User: The target is thioredoxin: MGATKQTTDATFEQDVLKNDKPVLVDFWAPWCGPCKAVAPILDEIAQQYDGIEVIKLNTDENPMTSAKYGITGIPTLNVYVNGEVVKTLVGALPKPKLVRELQDYLA

The starting nanobody is: DVQLVESGGGLVQPGGSLRLSCAASESIADFLFMAWYRQGPGEQRELVAVITRVGNIAYADSVKGRFTISRDNAKNMVYLLMSNLRPEDTAVYYCNRGAKTPWGQGTQVTVSS

The predicted pose of the binder on its target:
Amino acid sequence: MGATKQTTDATFEQDVLKNDKPVLVDFWAPWCGPCKAVAPILDEIAQQYDGIEVIKLNTDENPMTSAKYGITGIPTLNVYVNGEVVKTLVGALPKPKLVRELQDYLA
Amino acid sequence: DVQLVESGGGLVQPGGSLRLSCAASESIADFLFMAWYRQGPGEQRELVAVITRVGNIAYADSVKGRFTISRDNAKNMVYLLMSNLRPEDTAVYYCNRGAKTPWGQGTQVTVSS
Repeated sequence: MGATKQTTDATFEQDVLKNDKPVLVDFWAPWCGPCKAVAPILDEIAQQYDGIEVIKLNTDENPMTSAKYGITGIPTLNVYVNGEVVKTLVGALPKPKLVRELQDYLA
Repeated sequence: DVQLVESGGGLVQPGGSLRLSCAASESIADFLFMAWYRQGPGEQRELVAVITRVGNIAYADSVKGRFTISRDNAKNMVYLLMSNLRPEDTAVYYCNRGAKTPWGQGTQVTVSS
């Protein structure tokens, strides 16, 4: 479908909670080295698997969503299905481990 | 775990003001955000105000224009200045840095005539 896209506090409900596909949300910030390391892996997953949307949220610019979901460390990856968090992964994981952890949501 | 202690609550008439304080047991400078939450009688805890590490601020719609969050990293303090208080602002107020951090006891704010 497409590469990764971005969401905001204002658009999160439509982009993520009302999405009819599973959504992997990447909580990140520009100063976060491990966030930058995981970004190309997430791009690969978005390109390789059509069953999941990959969406990024900048925690510095979107305080409400980060606080709502209790994000204390980044990167944090949340999987949303039908508006609910079904999986949370914290830290920059290698691609093989990340794919294994996400396998139930990939197509 | 960081310990967070809320204070400054009390009884106030509608239209009044209060300043809440949150004292943290360790440096807050590197936390992604600090936030104020509140829980009214029989209600779920709700997010009220957030200040990020870089100083960006957001408020719940119900308090915009009336509440101001701020922080003092040198003192490990977070504040909530509440103005033009209404009865529906009655709640126990809590500060926190995220859902995994233990909640403090909170500070009661009661707005009644």

Where do they meet?

Advisor: On a helical stretch of the target, P63 to K68, and on loops carrying W31, T59 to E61 and G70 to I74. The binder's CDR1 lies against the loops and helix, CDR2 covers target D60, P63 and M64, framework L47 meets the helix, and CDR3 reaches target T72. Numbering is sequential along each chain. All structures and binding effects here are computed, not measured, and may be mistaken.

User: Binder R53 rests on target W31, and V54 on target D60. What does R53->L + V54->L do?

Advisor: It is predicted to be neutral, so the starting design remains the current lead. L54 keeps target D60, but L53 has no stable partner and binder F33 loses target S66. Those contacts seem dispensable here.

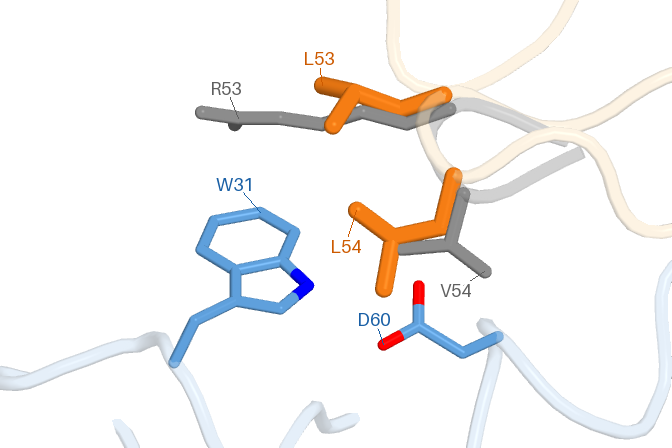
R53->L + V54->L beside target W31 and D60, with old side chains gray, new ones orange and target residues blue. In every panel, a dashed line is a polar contact in that particular model; some don't hold up in repeat predictions, and the text doesn't count them.

User: Binder T52 sits against target P63, while G98 grazes target G70 and T72. How about T52->K + G98->N?

Advisor: This variant is far inferior by the score. No reliable bound arrangement emerges, so there are no contacts to interpret. A long, charged lysine may not fit beside the proline, though either swap could be responsible.

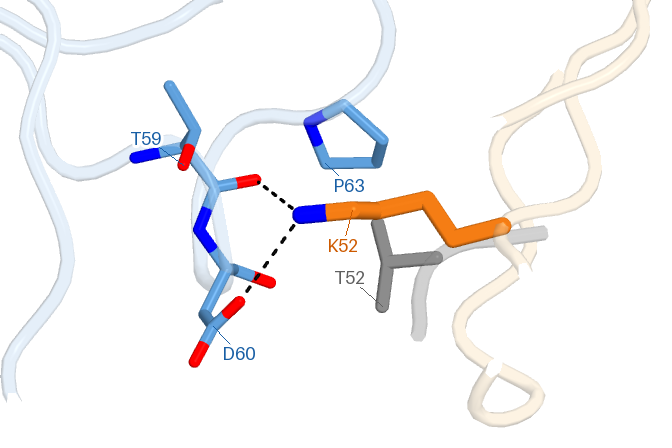
T52->K with target T59, D60 and P63.

User: Binder L32 touches target W31 and I71 through I74, and R53 shares W31. And L32->F + R53->L?

Advisor: The pair underperforms in silico. F32 trades target G73 for T59, and L53 loses W31. Binder F33 and V54 also lose target S66 and D60, respectively. The bulky ring may displace its neighbors from the target.

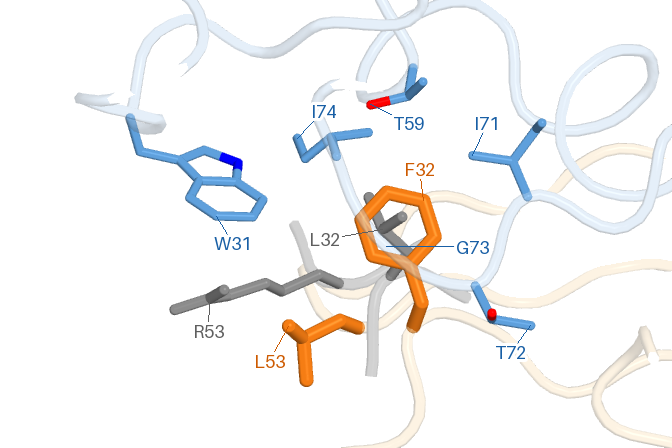
L32->F + R53->L with target W31, T59 and I71 through I74.

User: In CDR3, G98 skims target G70 and T72, and A99 skims G70. What of G98->P + A99->T?

Advisor: It is predicted to be harmful. P98 makes no lasting contact, although T99 hydrogen-bonds to target T72 and the G70 backbone, and binder K100 reaches T72. These gains don't explain the result; proline may strain the loop at 98.

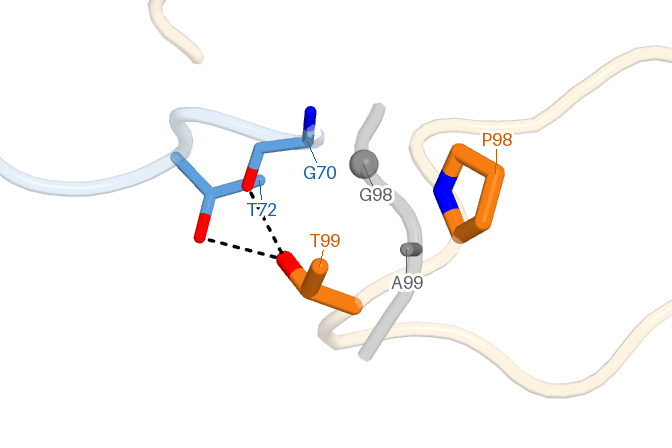
G98->P + A99->T near target G70 and T72.

User: Binder A58 in CDR2 lies against target P63 and M64, and A99 just reaches target G70. What happens with A58->G + A99->P?

Advisor: This outperforms the start in silico and becomes the current lead. G58 only brushes the helix, while P99 settles onto target G70. Losing a methyl group may ease the fit, and proline may steady CDR3, but their effects can't be separated.

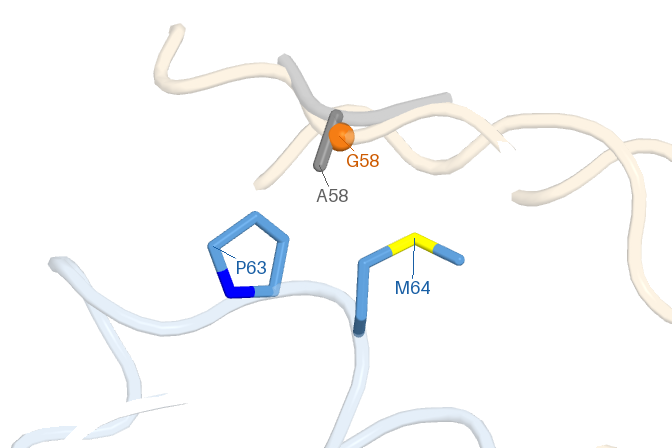
A58->G beside target P63 and M64.

User: Now G58 brushes target P63 and M64, and P99 rests on target G70. What about G58->A + P99->N?

Advisor: The variant is inferior by the score. A58 regains its helix contacts, while N99 leaves target G70 and only grazes A67 and K68. That suggests glycine, proline or both are useful.

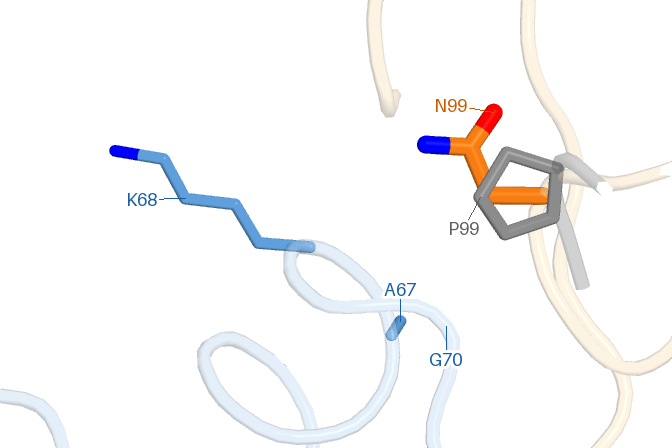
P99->N with target A67, K68 and G70.

User: Binder N56 hydrogen-bonds to the backbone of target D60, and R53 leans on target W31. How does R53->L + N56->R fare?

Advisor: It is predicted to be deleterious. L53 keeps target W31, and R56 forms a salt bridge with target E61, but the backbone bond is gone. An exposed charge pair, competing with water, may be a poor replacement.

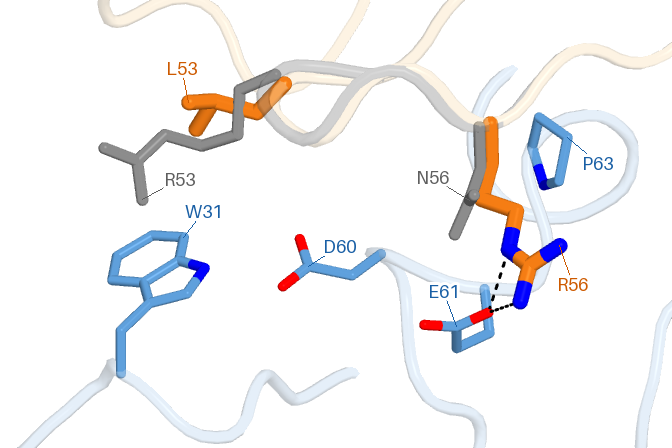
R53->L + N56->R with target W31, D60, E61 and P63.

User: In the current lead, R53 touches target W31, and R97 in CDR3 only skims target T72. And R53->E + R97->K?

Advisor: That underperforms by a wide margin in silico. E53 scarcely reaches target W31, and K97 still skims T72. Glutamate near target D60 may be repelled, or arginine at 97 may support the binder's own loop.

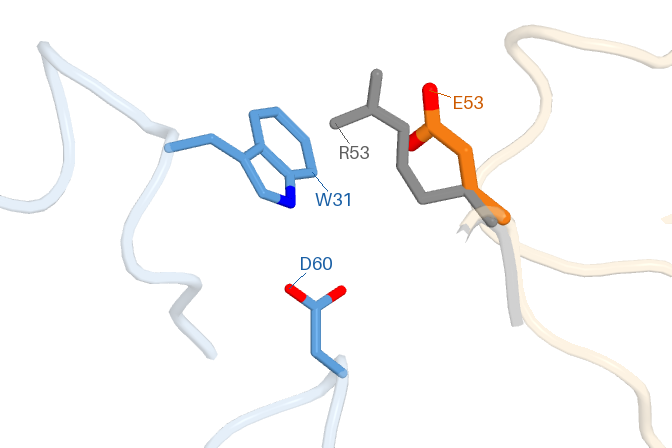
R53->E near target W31 and D60.

User: Binder F33 covers target S66 and A67, and binder Y59 grazes target M64. What does F33->H + Y59->K give?

Advisor: The pair is predicted to be beneficial and joins G58 and P99 in the current lead. Both new residues keep the old contacts, while binder V50 loses target M64, so contacts don't explain the gain. A smaller, more polar ring might suit the surface around the serine.

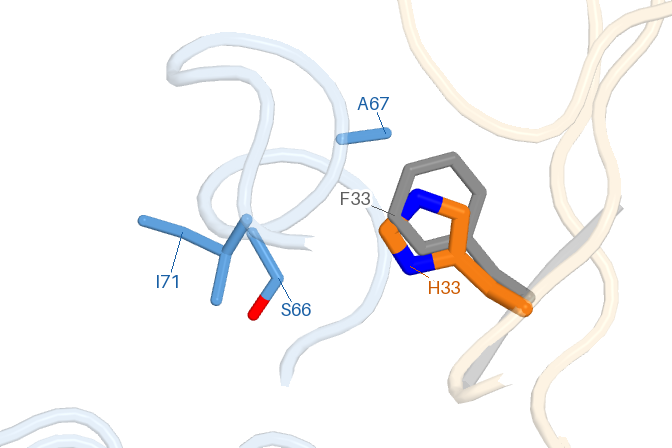
F33->H with target S66, A67 and I71.

User: Binder T52 meets target P63, and N56 bonds to the target D60 backbone. What about T52->D + N56->S?

Advisor: It is predicted to be strongly harmful, even though contacts grow. D52 touches target D60 and P63, and S56 keeps the backbone bond and adds P63. Binder H33 bonds to the target I71 backbone, and V50 regains M64. Pressing one aspartate against another is a plausible cost.

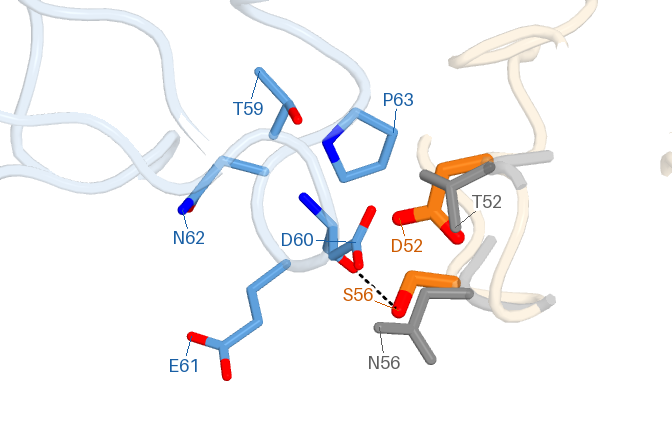
T52->D + N56->S with target T59 through P63.

User: R53 lies on target W31, while K100 in CDR3 has no regular partner. How about R53->K + K100->Y?

Advisor: The change is predicted to be harmless but no gain, so the current lead stands. K53 keeps target W31 and Y100 reaches target G70. Lysine probably stands in for arginine, offering a similar long, positive chain.

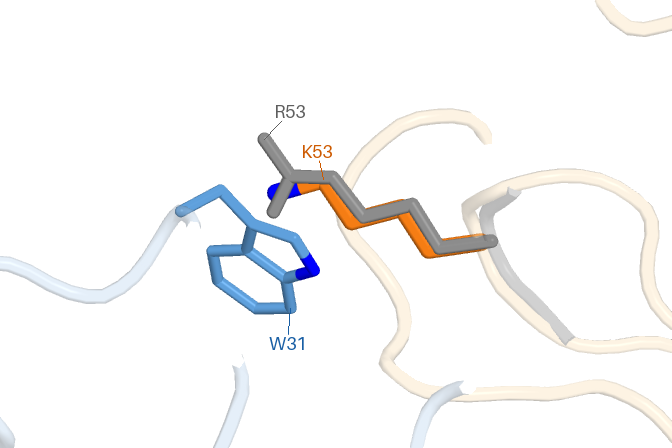
R53->K beside target W31.

User: N56 has its bond to the target D60 backbone, and G58 sits lightly by target P63 and M64. And N56->F + G58->S?

Advisor: This one is inferior by the score. F56 spreads over target D60, E61 and P63 but cannot make the side-chain hydrogen bond. S58 presses on target P63 and M64, and binder V50 loses A67. Added bulk may shift CDR2 along the helix.

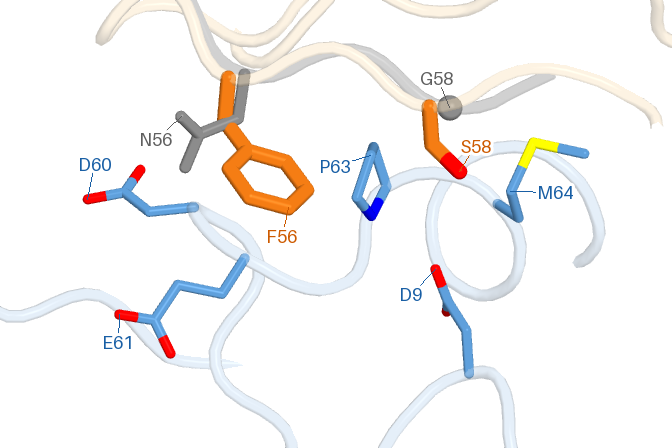
N56->F + G58->S with target D9, D60, E61, P63 and M64.

User: G58 just touches target P63 and M64, and binder K59 just touches M64. What follows from G58->H + K59->P?

Advisor: The variant underperforms in silico. H58 lies against both helix residues, P59 still grazes target M64, and binder V50 exchanges A67 for M64. Each side chain tried at 58 adds contact in an inferior variant, hinting at limited room, although proline could also distort the backbone.

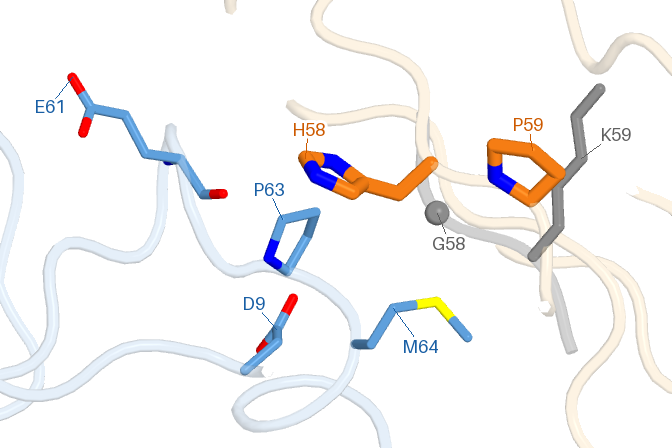
G58->H + K59->P with target D9, E61, P63 and M64.

User: Binder V54 rests on target D60, and G98 brushes target T72. What about V54->R + G98->T?

Advisor: Together they are predicted to be deleterious. R54 touches target W31 and D60, with no salt bridge, and T98 meets target G70 and T72. Binder V50 gains target M64, and K100 gains G70. The extra contacts don't account for the decline; CDR3 may need glycine's flexibility at 98.

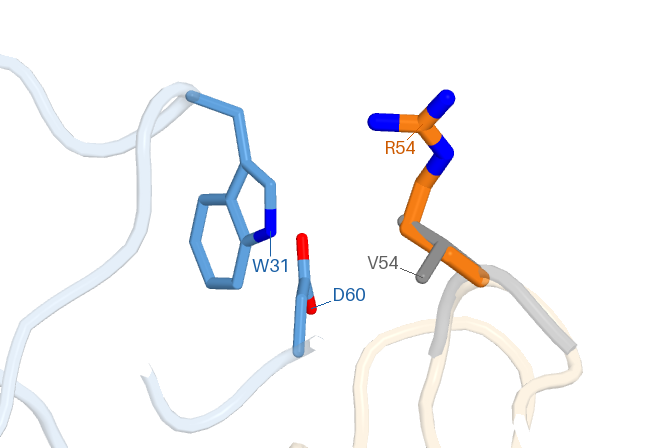
V54->R with target W31 and D60.

User: R53 contacts target W31, and T101 in CDR3 makes no consistent contact. And R53->K + T101->E?

Advisor: It is level with the current lead by the score and isn't kept. K53 holds target W31 and E101 skims T72, while binder H33 trades target S66 for a bond to the I71 backbone. Position 101 seems peripheral.

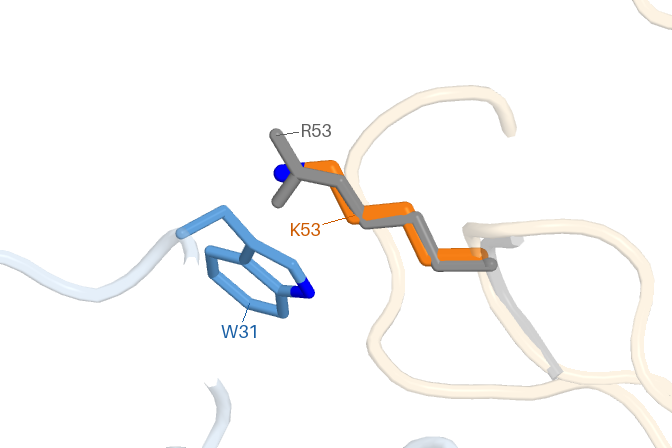
R53->K next to target W31.

User: L32 now touches target W31, T59, I71, T72 and I74, and V50 in CDR2 touches target P63 and A67. What does L32->V + V50->T do?

Advisor: The prediction is that it is harmful. V32 retains only target T59 and I74. T50 keeps its contacts and adds target M64, but brings a hydroxyl to a nonpolar surface. Valine is probably too short to span leucine's site.

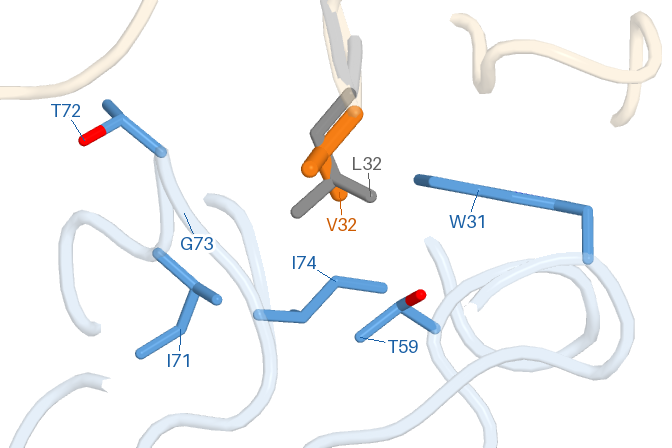
L32->V with target W31, T59 and I71 through I74.

User: With R53 on target W31 and V54 on target D60, how does R53->L + V54->Y compare?

Advisor: It is inferior by the score. Both new residues touch target W31, and position 54 leaves D60. Binder H33 gains the target I71 backbone bond, and V50 gains M64. Since R53->L + V54->L is neutral on the starting design, tyrosine's bulk is a reasonable suspect.

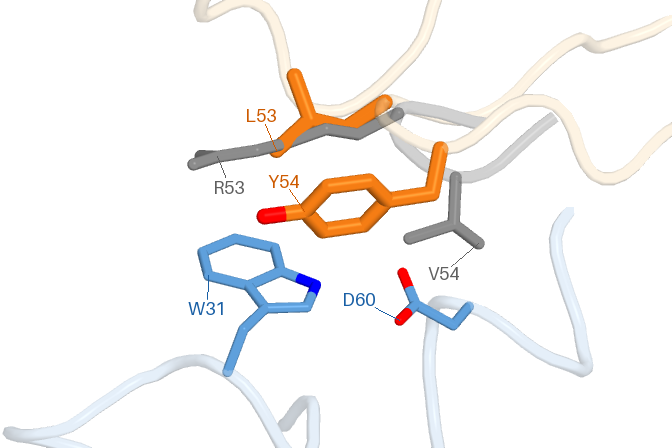
R53->L + V54->Y with target W31 and D60.

User: L32 spans target W31, T59, I71, T72 and I74, with R53 also on W31. What about L32->P + R53->Y?

Advisor: It underperforms severely in silico. P32 loses target T59 and I71 and gains G73, Y53 keeps W31, and binder H33 leans on target I71 and bonds to its backbone. Proline may bend CDR1 while filling the site poorly, though tyrosine could share the blame.

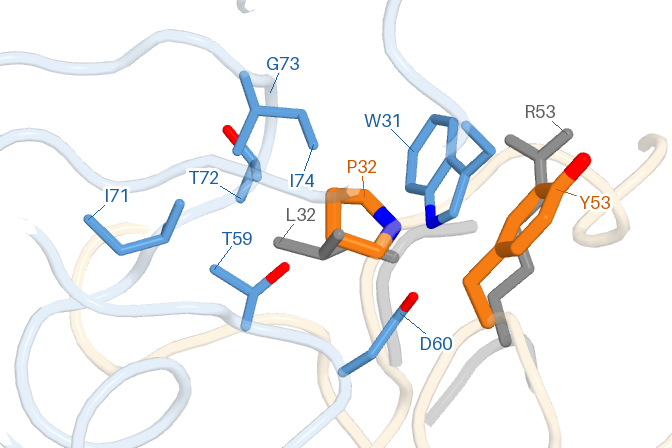
L32->P + R53->Y with target W31, T59, D60 and I71 through I74.

User: Which design comes out on top?

Advisor: The one carrying F33->H + A58->G + Y59->K + A99->P. It is far superior to the start by the score, and its interface is modelled with confidence: DVQLVESGGGLVQPGGSLRLSCAASESIADFLHMAWYRQGPGEQRELVAVITRVGNIGKADSVKGRFTISRDNAKNMVYLLMSNLRPEDTAVYYCNRGPKTPWGQGTQVTVSS

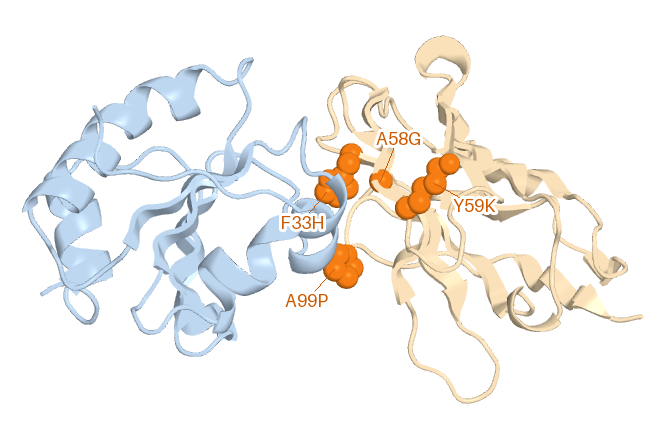
The whole final complex, with the target pale blue, the binder pale orange and side chains that differ from the start as orange spheres.

User: What does this target want from a binder?

Advisor: The predictions favor leucine at binder 32, spanning target W31, T59, I71, T72 and I74. Along the target helix, they favor nonpolar L47 and V50, compact, uncharged T52 against P63, and H33 over S66 and A67, with room left by G58 beside K59. Near target D60, they favor valine or leucine at 54 and the backbone hydrogen bond from N56. Arginine or lysine suits 53, beside target W31. In CDR3, they favor R97 by target T72, a flexible G98 and P99 on target G70, while 100 and 101 seem tolerant.

They argue against charge at 52, acidic residues near target D60, bulky side chains at 56 or 58, and resizing L32. Because the swaps come in pairs, these preferences are inferences, and extra contacts alone are a poor guide to predicted binding.